The target was a type II toxin-antitoxin system RelE/ParE family toxin from Bacteroidota.

Target sequence: MEKIFEVILSSTAIDSYEAIVEQIHARWGEKVANKFELKAFKTLEILKDKPFVFKEIDNYPNLRKGLVNKNCSFFYEVSSSQVQILFFWDNRQEPLFNE

Starting nanobody (VHH), numbered sequentially along the chain: QVQLVESGGGMVQPGGSLRLSCAASGFTFRRKIMSWVRRAPGKGPEWVSTIFGSGGLTYYADSVKGRFTISRDNAKNTLYLQMNSLKPEDTALYYCARGGYVGTFRLSLSYWGQGTQVTVSS

Modelled complex:
Amino acid sequence: MEKIFEVILSSTAIDSYEAIVEQIHARWGEKVANKFELKAFKTLEILKDKPFVFKEIDNYPNLRKGLVNKNCSFFYEVSSSQVQILFFWDNRQEPLFNE
Amino acid sequence: QVQLVESGGGMVQPGGSLRLSCAASGFTFRRKIMSWVRRAPGKGPEWVSTIFGSGGLTYYADSVKGRFTISRDNAKNTLYLQMNSLKPEDTALYYCARGGYVGTFRLSLSYWGQGTQVTVSS
Repeated sequence: MEKIFEVILSSTAIDSYEAIVEQIHARWGEKVANKFELKAFKTLEILKDKPFVFKEIDNYPNLRKGLVNKNCSFFYEVSSSQVQILFFWDNRQEPLFNE
Repeated sequence: QVQLVESGGGMVQPGGSLRLSCAASGFTFRRKIMSWVRRAPGKGPEWVSTIFGSGGLTYYADSVKGRFTISRDNAKNTLYLQMNSLKPEDTALYYCARGGYVGTFRLSLSYWGQGTQVTVSS
């Protein structure tokens, strides 16, 4: 039986997520923003039982990069029973890490 | 500066209804994930409900599902909780907060109001 992890969003993760949603709504409207929000939380749902599905970032042990879609990443850490979502990132910005 | 001010509490008989309001200021209210949390006498905080900023997604604790409805009016920067079919077990101090829970996902709470008291008794 695989372990189920508690997924926790930090305040920084919430703030960055909300900023991205606000920009999507402003540019493409409410329906596109709603679809993005559904996709984001469906993606986070995977981490409850598959927390290691996304790769670790080279040179940053315990930090992993997941994808909501091609334009939006998120970064998280896994502990013994928890997945902590640290922040979301708009991939159209300057890369945060040299990968 | 962030402020959250709850209102609309009171005393009501079992089976009654109340509508709570939470006035928000000091941040861009639209698109913020908001929650209601309650604290019954002698107990720790209990998550009640969460609503997404886009308005498309809502979540409820099992104990209130079907009886409570969370909503928002982004033009008025106001969060609401419509509480129907109230029970003595719903007696608590009700707070609105940024963050909270989305289903089983725990979001960090960043701000709390002072709360509004709901008392359900015969």

Every structure and outcome here came from a computational prediction, and none from an assay.

## Trial 1: Phe105Ile

When introduced into the binder's CDR3 loop, Phe105Ile was predicted to improve binding greatly. The phenylalanine had rested against the target's Val7, Phe41, Leu44, Glu45 and Lys48, and isoleucine kept all of those partners except Lys48. A compact, branched side chain probably fitted this largely hydrophobic patch between strand and helix better than a broad ring did. This variant became the running best.

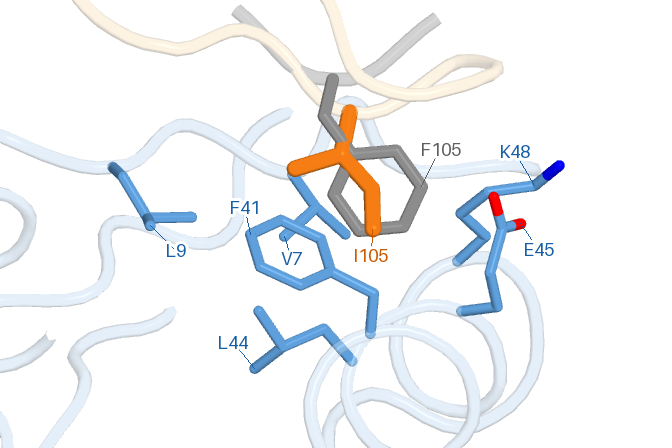
Phe105Ile, with the old side chain in gray, the new one in orange and target residues, including Val7, Phe41 and Leu44, in blue. Throughout, dashed lines are the polar contacts of just the one model drawn; some don't hold up in repeat predictions, and the text doesn't count them.

## Trial 2: Ile105Arg + Arg106Tyr + Ser108Phe

By the model's reckoning, the CDR3 variant Ile105Arg + Arg106Tyr + Ser108Phe was a far weaker binder than the running best. It could not be placed reliably on the target, so we had no new contacts to read. Pushing a charge into the hydrophobic patch around the binder's position 105 was a plausible cause, but the three mutations could not be separated.

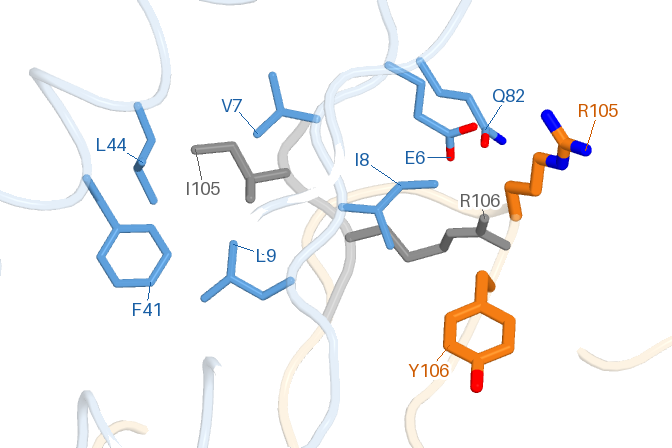
Ile105Arg + Arg106Tyr, laid onto the earlier pose near target Glu6, Val7, Ile8 and Phe41.

## Trial 3: Ile105Leu

As a variant of the running best, Ile105Leu was a weaker binder in the prediction. Leucine met the same target residues as isoleucine, namely Val7, Phe41, Leu44 and Glu45, so those contacts did not explain the loss. The two side chains differ in where they branch, which suggested that shape mattered here as well as hydrophobicity.

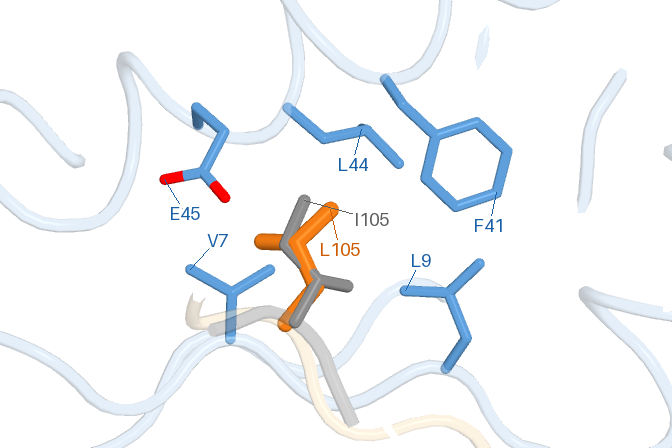
Ile105Leu among target Val7, Phe41, Leu44 and Glu45.

## Trial 4: Tyr59Arg

Tyr59Arg, in CDR2, was expected to leave complex formation essentially unaffected. The tyrosine had no lasting contact with the target, whereas arginine formed a salt bridge with its Glu45. Why did that bring no gain? Perhaps the attraction only repaid the cost of shedding water and ordering a flexible side chain. The running best kept Tyr59.

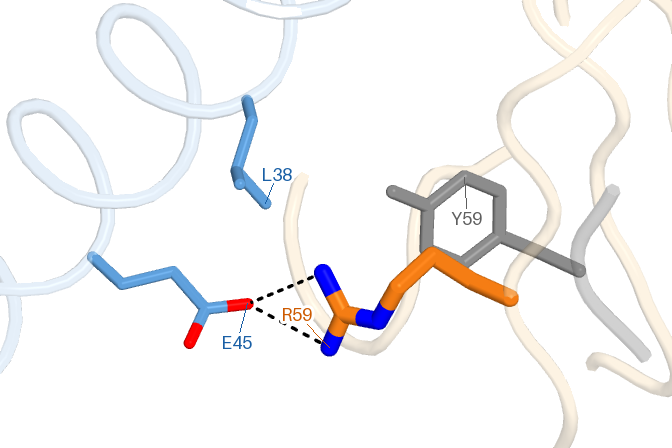
Tyr59Arg with target Leu38 and Glu45.

## Trial 5: Arg106Tyr

Introduced into CDR3, Arg106Tyr had no appreciable effect on modelled binding. Arginine's salt bridge to the target's Glu6 and its packing against Ile8 disappeared, but the backbone hydrogen bonds to Val7 and Leu9 survived. That pairing with the target's strand, which either residue could supply, seemed to matter more than the side chain. Arg106 stayed in the binder.

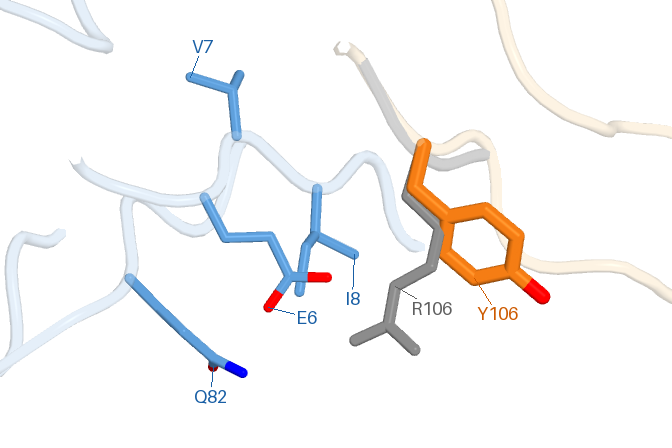
Arg106Tyr beside target Glu6, Val7 and Ile8.

## Trial 6: Ser54Gly

The model judged the CDR2 variant Ser54Gly a stronger binder than the running best. Serine had leaned on the target's Glu30 and hydrogen-bonded to Asn34, while glycine only grazed that helix. Meanwhile, the binder's Arg31 picked up a hydrogen bond to target Asn34 and contact with Val21. Removing the side chain may have let the loops settle more comfortably, and Gly54 was carried forward alongside Ile105.

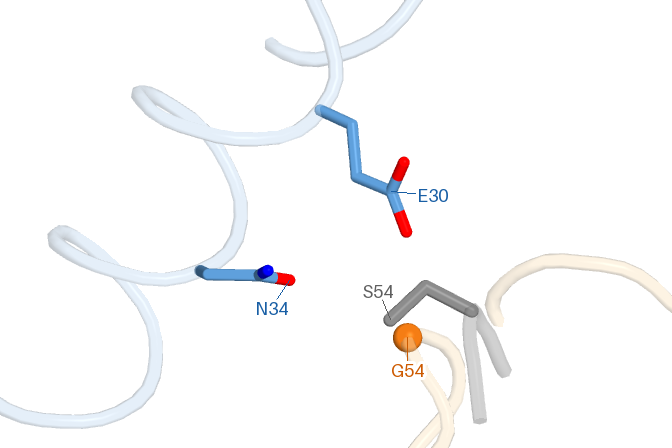
Ser54Gly next to target Glu30 and Asn34.

## Trial 7: Leu107Tyr

Made from this new running best, the CDR3 variant Leu107Tyr was computed to be a weaker binder. Like leucine, tyrosine sat against the target's Leu9 and Ile14. Elsewhere, though, the binder's Ile33 lost touch with target Phe41, and its Thr104 lost a hydrogen bond to target Lys48. The larger ring may have nudged the interface out of place, despite new backbone hydrogen bonds from CDR2 to target Glu37.

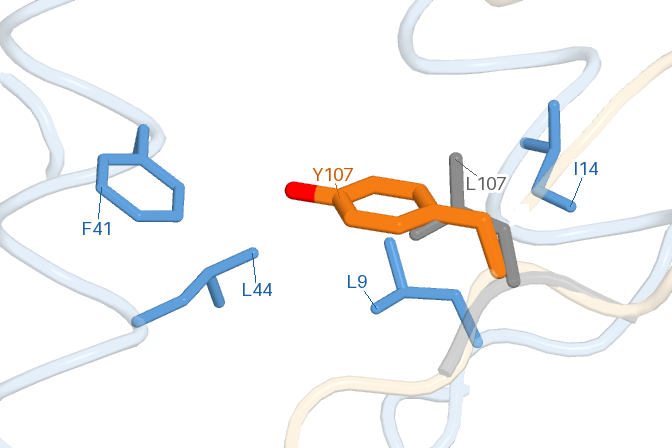
Leu107Tyr with target Leu9, Ile14 and Phe41.

## Trial 8: Ile33Phe + Val102Thr + Leu107Asn

Ile33Phe + Val102Thr + Leu107Asn, spanning CDR1 and CDR3, was predicted to disfavor complex formation strongly. The whole binder shifted. Its positions 33 and 102 both left the target's Phe41, with the new phenylalanine reaching target Leu9 and Ile14 and the threonine moving to Ser10. Asparagine lost leucine's hydrophobic contacts and merely brushed target Ser11. Added bulk and polarity probably disrupted the packing, although no single mutation could be blamed.

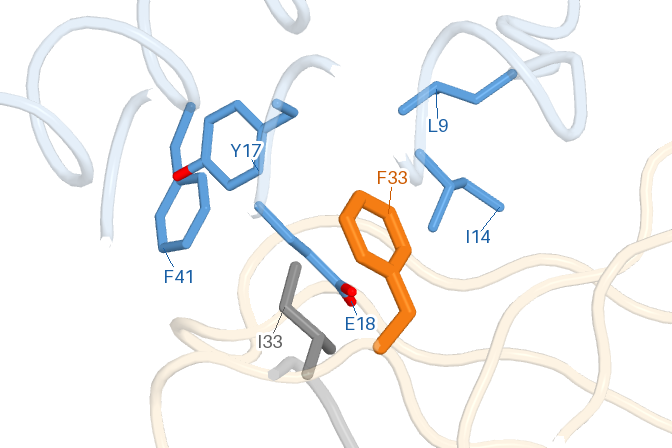
Ile33Phe among target Leu9, Ile14, Tyr17, Glu18 and Phe41.

## Trial 9: Ile33Met

When placed in CDR1, Ile33Met made little difference to predicted binding. Methionine preserved isoleucine's contacts with the target's Tyr17 and Phe41, along with the backbone hydrogen bond to Glu18. It also lay against that glutamate, while the binder's Arg30 and Arg31 lost some contacts. A flexible hydrophobic residue was apparently an adequate substitute, but Ile33 remained in the running best.

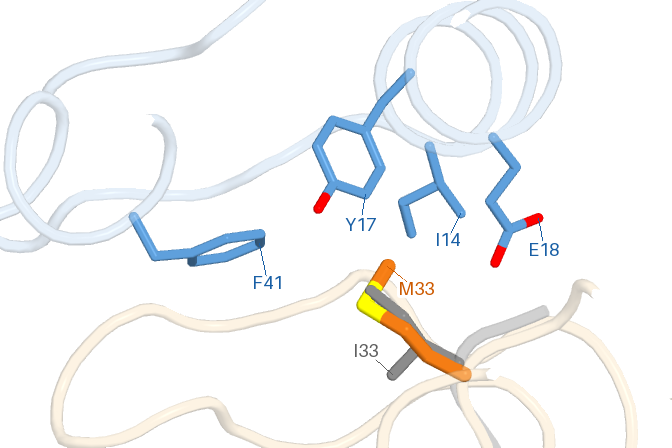
Ile33Met beside target Tyr17, Glu18 and Phe41.

## Trial 10: Arg30Gln

By the model's estimate, the CDR1 variant Arg30Gln was about as good a binder as the running best. Arginine had formed a salt bridge with the target's Glu22 and rested on His25, whereas glutamine found no consistent partner. Those interactions looked useful, yet they seemed to contribute little overall. The mutation was not kept.

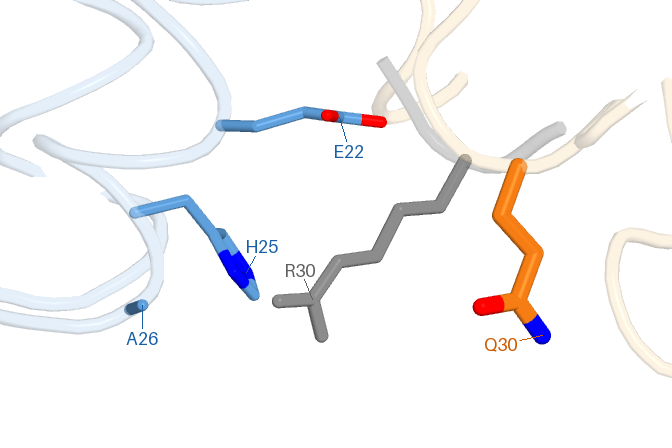
Arg30Gln near target Glu22 and His25.

## Trial 11: Arg30Ser

As a variant of the running best, Arg30Ser was modelled as a roughly equally effective binder. Serine also gave up the contacts with the target's Glu22 and His25. With both a longer and a shorter neutral residue tolerated, we could infer that this position depended little on charge or reach. The running best was unchanged.

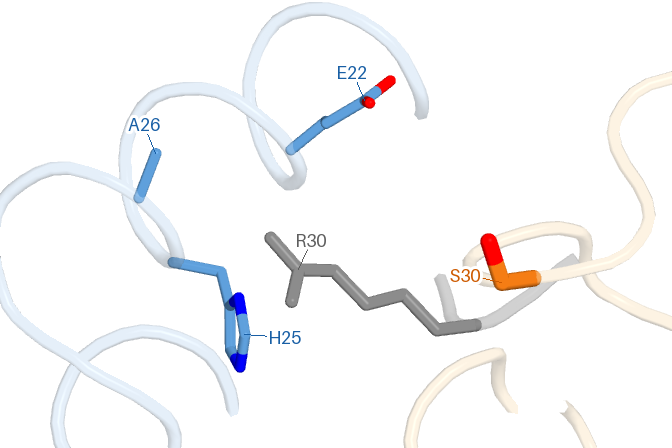
Arg30Ser near target Glu22, His25 and Ala26.

## Trial 12: Arg30Ser + Gly54Ser + Ser108Glu

Arg30Ser + Gly54Ser + Ser108Glu, one mutation in each CDR, was expected to leave complex formation about where it was. The binder again lost its salt bridge to target Glu22, and its restored Ser54 returned to target Glu30 and Asn34. Its Glu108 kept the backbone pairing with target Leu9 and hydrogen-bonded to the backbone of Ser11. Since glycine had been preferred at position 54, the glutamate may have offset that reversal, but it was never tested alone. None of the three was kept from this trial.

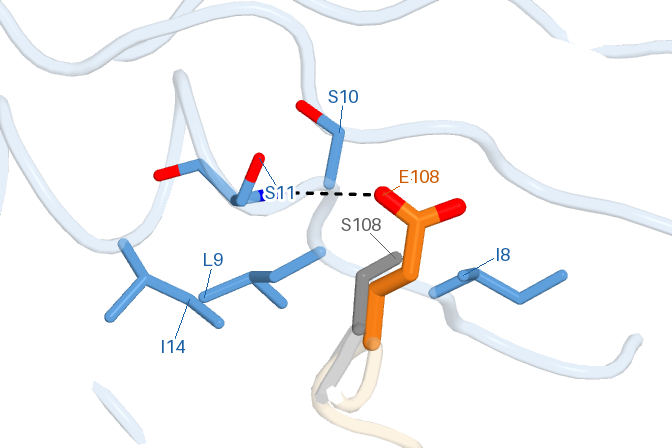
Ser108Glu alongside target Leu9, Ser10 and Ser11.

## Trial 13: Ile105Asp

When introduced into CDR3, Ile105Asp severely impaired predicted binding. Isoleucine had nestled among the target's Val7, Phe41, Leu44 and Glu45, and with aspartate no trustworthy arrangement of the complex emerged. Burying a carboxylate among hydrophobic groups, close to another acid, was presumably too costly. Here a single mutation showed how sensitive the position was.

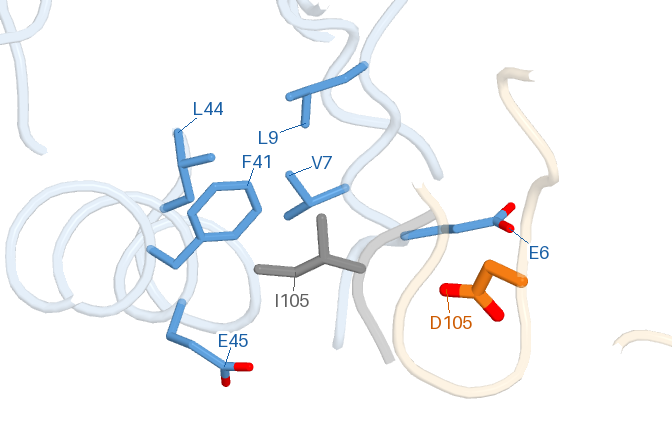
Ile105Asp, laid onto the earlier pose among target Val7, Phe41, Leu44 and Glu45.

## Trial 14: Arg31Tyr + Phe52Lys + Ser108Gln

The model rated Arg31Tyr + Phe52Lys + Ser108Gln, again spread over all three loops, a weaker binder than the running best. Tyrosine stayed against the target's Glu22 and His25 but lacked arginine's links to Val21, Asn34 and Glu37. Lysine took over the ring's place against target Glu37 and Phe41, adding a hydrogen bond to the Glu37 backbone. Glutamine kept the backbone pairing with target Leu9 but lost Ser10. Any of these changes could have contributed.

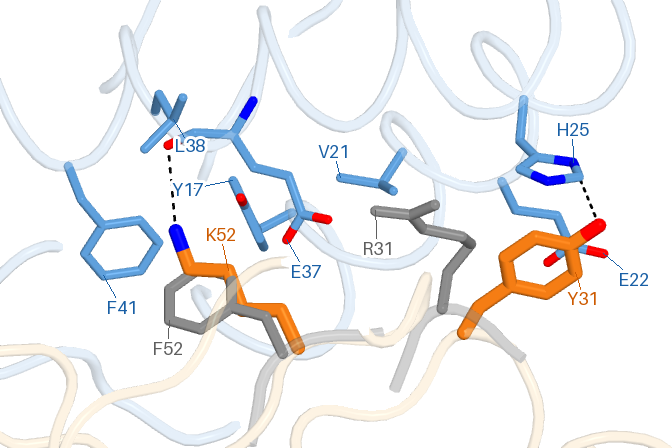
Arg31Tyr + Phe52Lys with target Glu22, His25, Glu37 and Phe41.

## Trial 15: Leu107Phe

Compared with the running best, the Leu107Phe variant was predicted to be a weaker binder. The ring retained leucine's contacts with the target's Leu9 and Ile14, but the binder's Ile33 again came away from target Phe41. Because phenylalanine behaved like tyrosine without carrying its hydroxyl, aromatic bulk was the likelier problem in both trials.

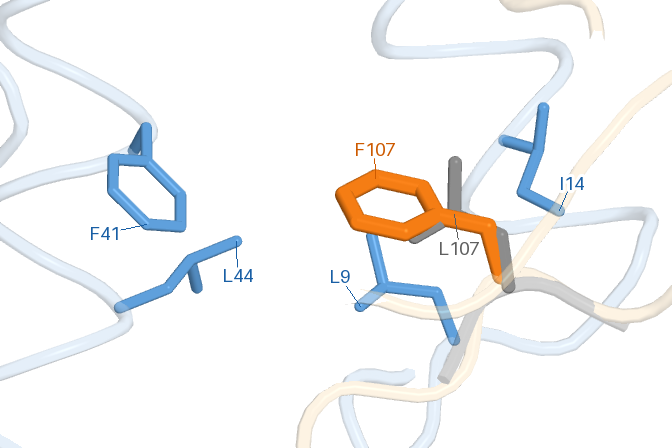
Leu107Phe with target Leu9, Ile14 and Phe41.

## Trial 16: Arg31Gly + Phe52Met + Ser108Glu

Arg31Gly + Phe52Met + Ser108Glu was computed to favor complex formation. Glycine surrendered arginine's whole network of side-chain contacts. Methionine kept the ring's partners on the target, Glu37 and Phe41, and added Tyr17, while glutamate held the backbone pairing with target Leu9 and gained contact with Ile8. The binder's Gly54 also formed backbone hydrogen bonds to target His25 and Glu37. A closer fit of CDR2 may have outweighed the losses, but the credit belonged to the set, and all three mutations entered the running best.

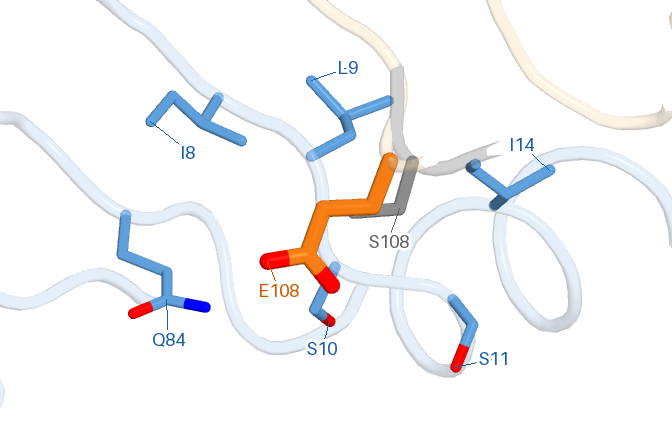
Ser108Glu alongside target Ile8, Leu9 and Ser10.

## Trial 17: Ile105Val

Introduced into this binder, Ile105Val had essentially no effect on modelled binding. Valine reached the same target residues, Val7, Phe41, Leu44 and Glu45. It shares isoleucine's branch at the beta carbon, which leucine and phenylalanine lack, so the result supported a preference for that shape. The binder kept Ile105.

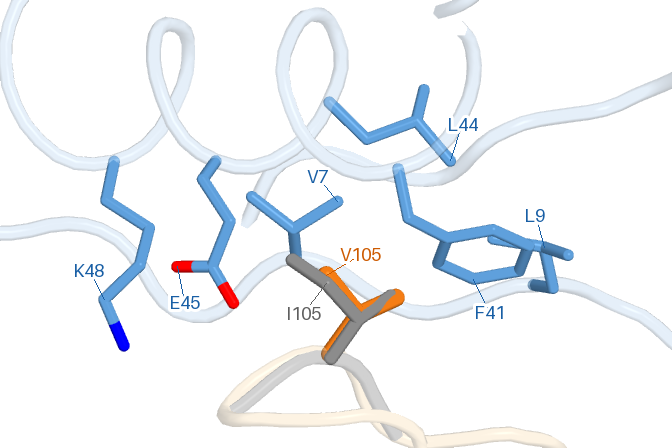
Ile105Val among target Val7, Phe41, Leu44 and Glu45.

## Trial 18: Met52Lys

By the model's reckoning, the CDR2 variant Met52Lys was a weaker binder than the running best. Lysine gained a salt bridge with the target's Glu37 but lost contact with Tyr17. The binder's Gly54 and Gly55 also lost their backbone hydrogen bonds to target His25, Glu37 and Asn34. The new charge pair apparently could not replace hydrophobic packing and a well-seated loop, so methionine stayed.

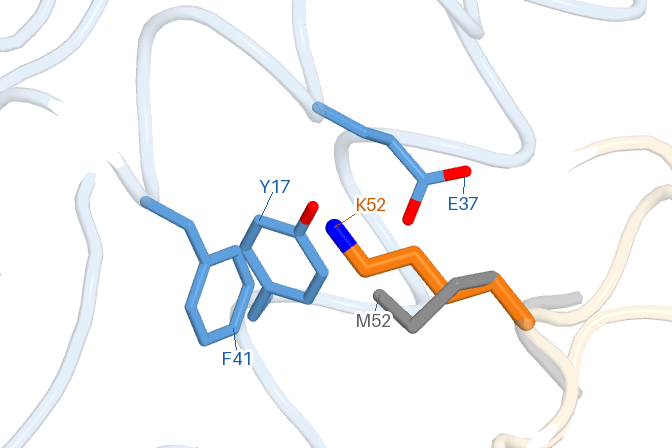
Met52Lys with target Tyr17, Glu37 and Phe41.

## What the predictions favored

The best design overall came from trial 16. It carried Arg31Gly + Phe52Met + Ser54Gly + Phe105Ile + Ser108Glu, had a confidently modelled interface, and was predicted to bind far better than the start.

Final sequence: QVQLVESGGGMVQPGGSLRLSCAASGFTFRGKIMSWVRRAPGKGPEWVSTIMGGGGLTYYADSVKGRFTISRDNAKNTLYLQMNSLKPEDTALYYCARGGYVGTIRLELSYWGQGTQVTVSS

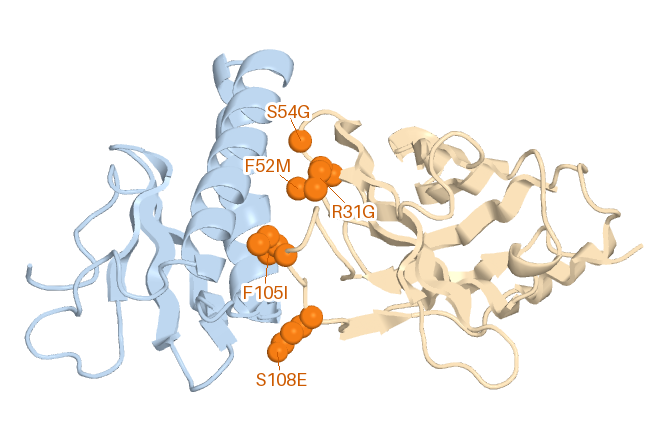
The whole final complex, with the target in pale blue, the binder in pale orange and side chains that differ from the start as orange spheres.

So what did this target want from a binder? Above all, the predictions favored well-fitted hydrophobic residues in CDR3. Position 105 did best with isoleucine or valine, facing the target's Val7, Phe41 and Leu44, and position 107 with leucine, facing its Leu9 and Ile14. Beside them, the binder's positions 106 and 108 paired with the target's strand through their backbones and allowed some variety in side chain.

Against the target's helices, the predictions favored isoleucine or methionine at binder position 33, a nonpolar residue such as methionine at 52, and glycine at 54. The binder's Val102 contact with target Phe41 and its Arg98 salt bridges to target Asp15 and Glu18 appeared in both the starting and final designs, though neither was tested alone.

The choices to avoid were charge or an aromatic ring at binder position 105, aromatic bulk at 107 and lysine at 52. Salt bridges from positions 30, 59 and 106 came or went with little predicted effect, which suggested that fit deserved attention before extra charge pairs.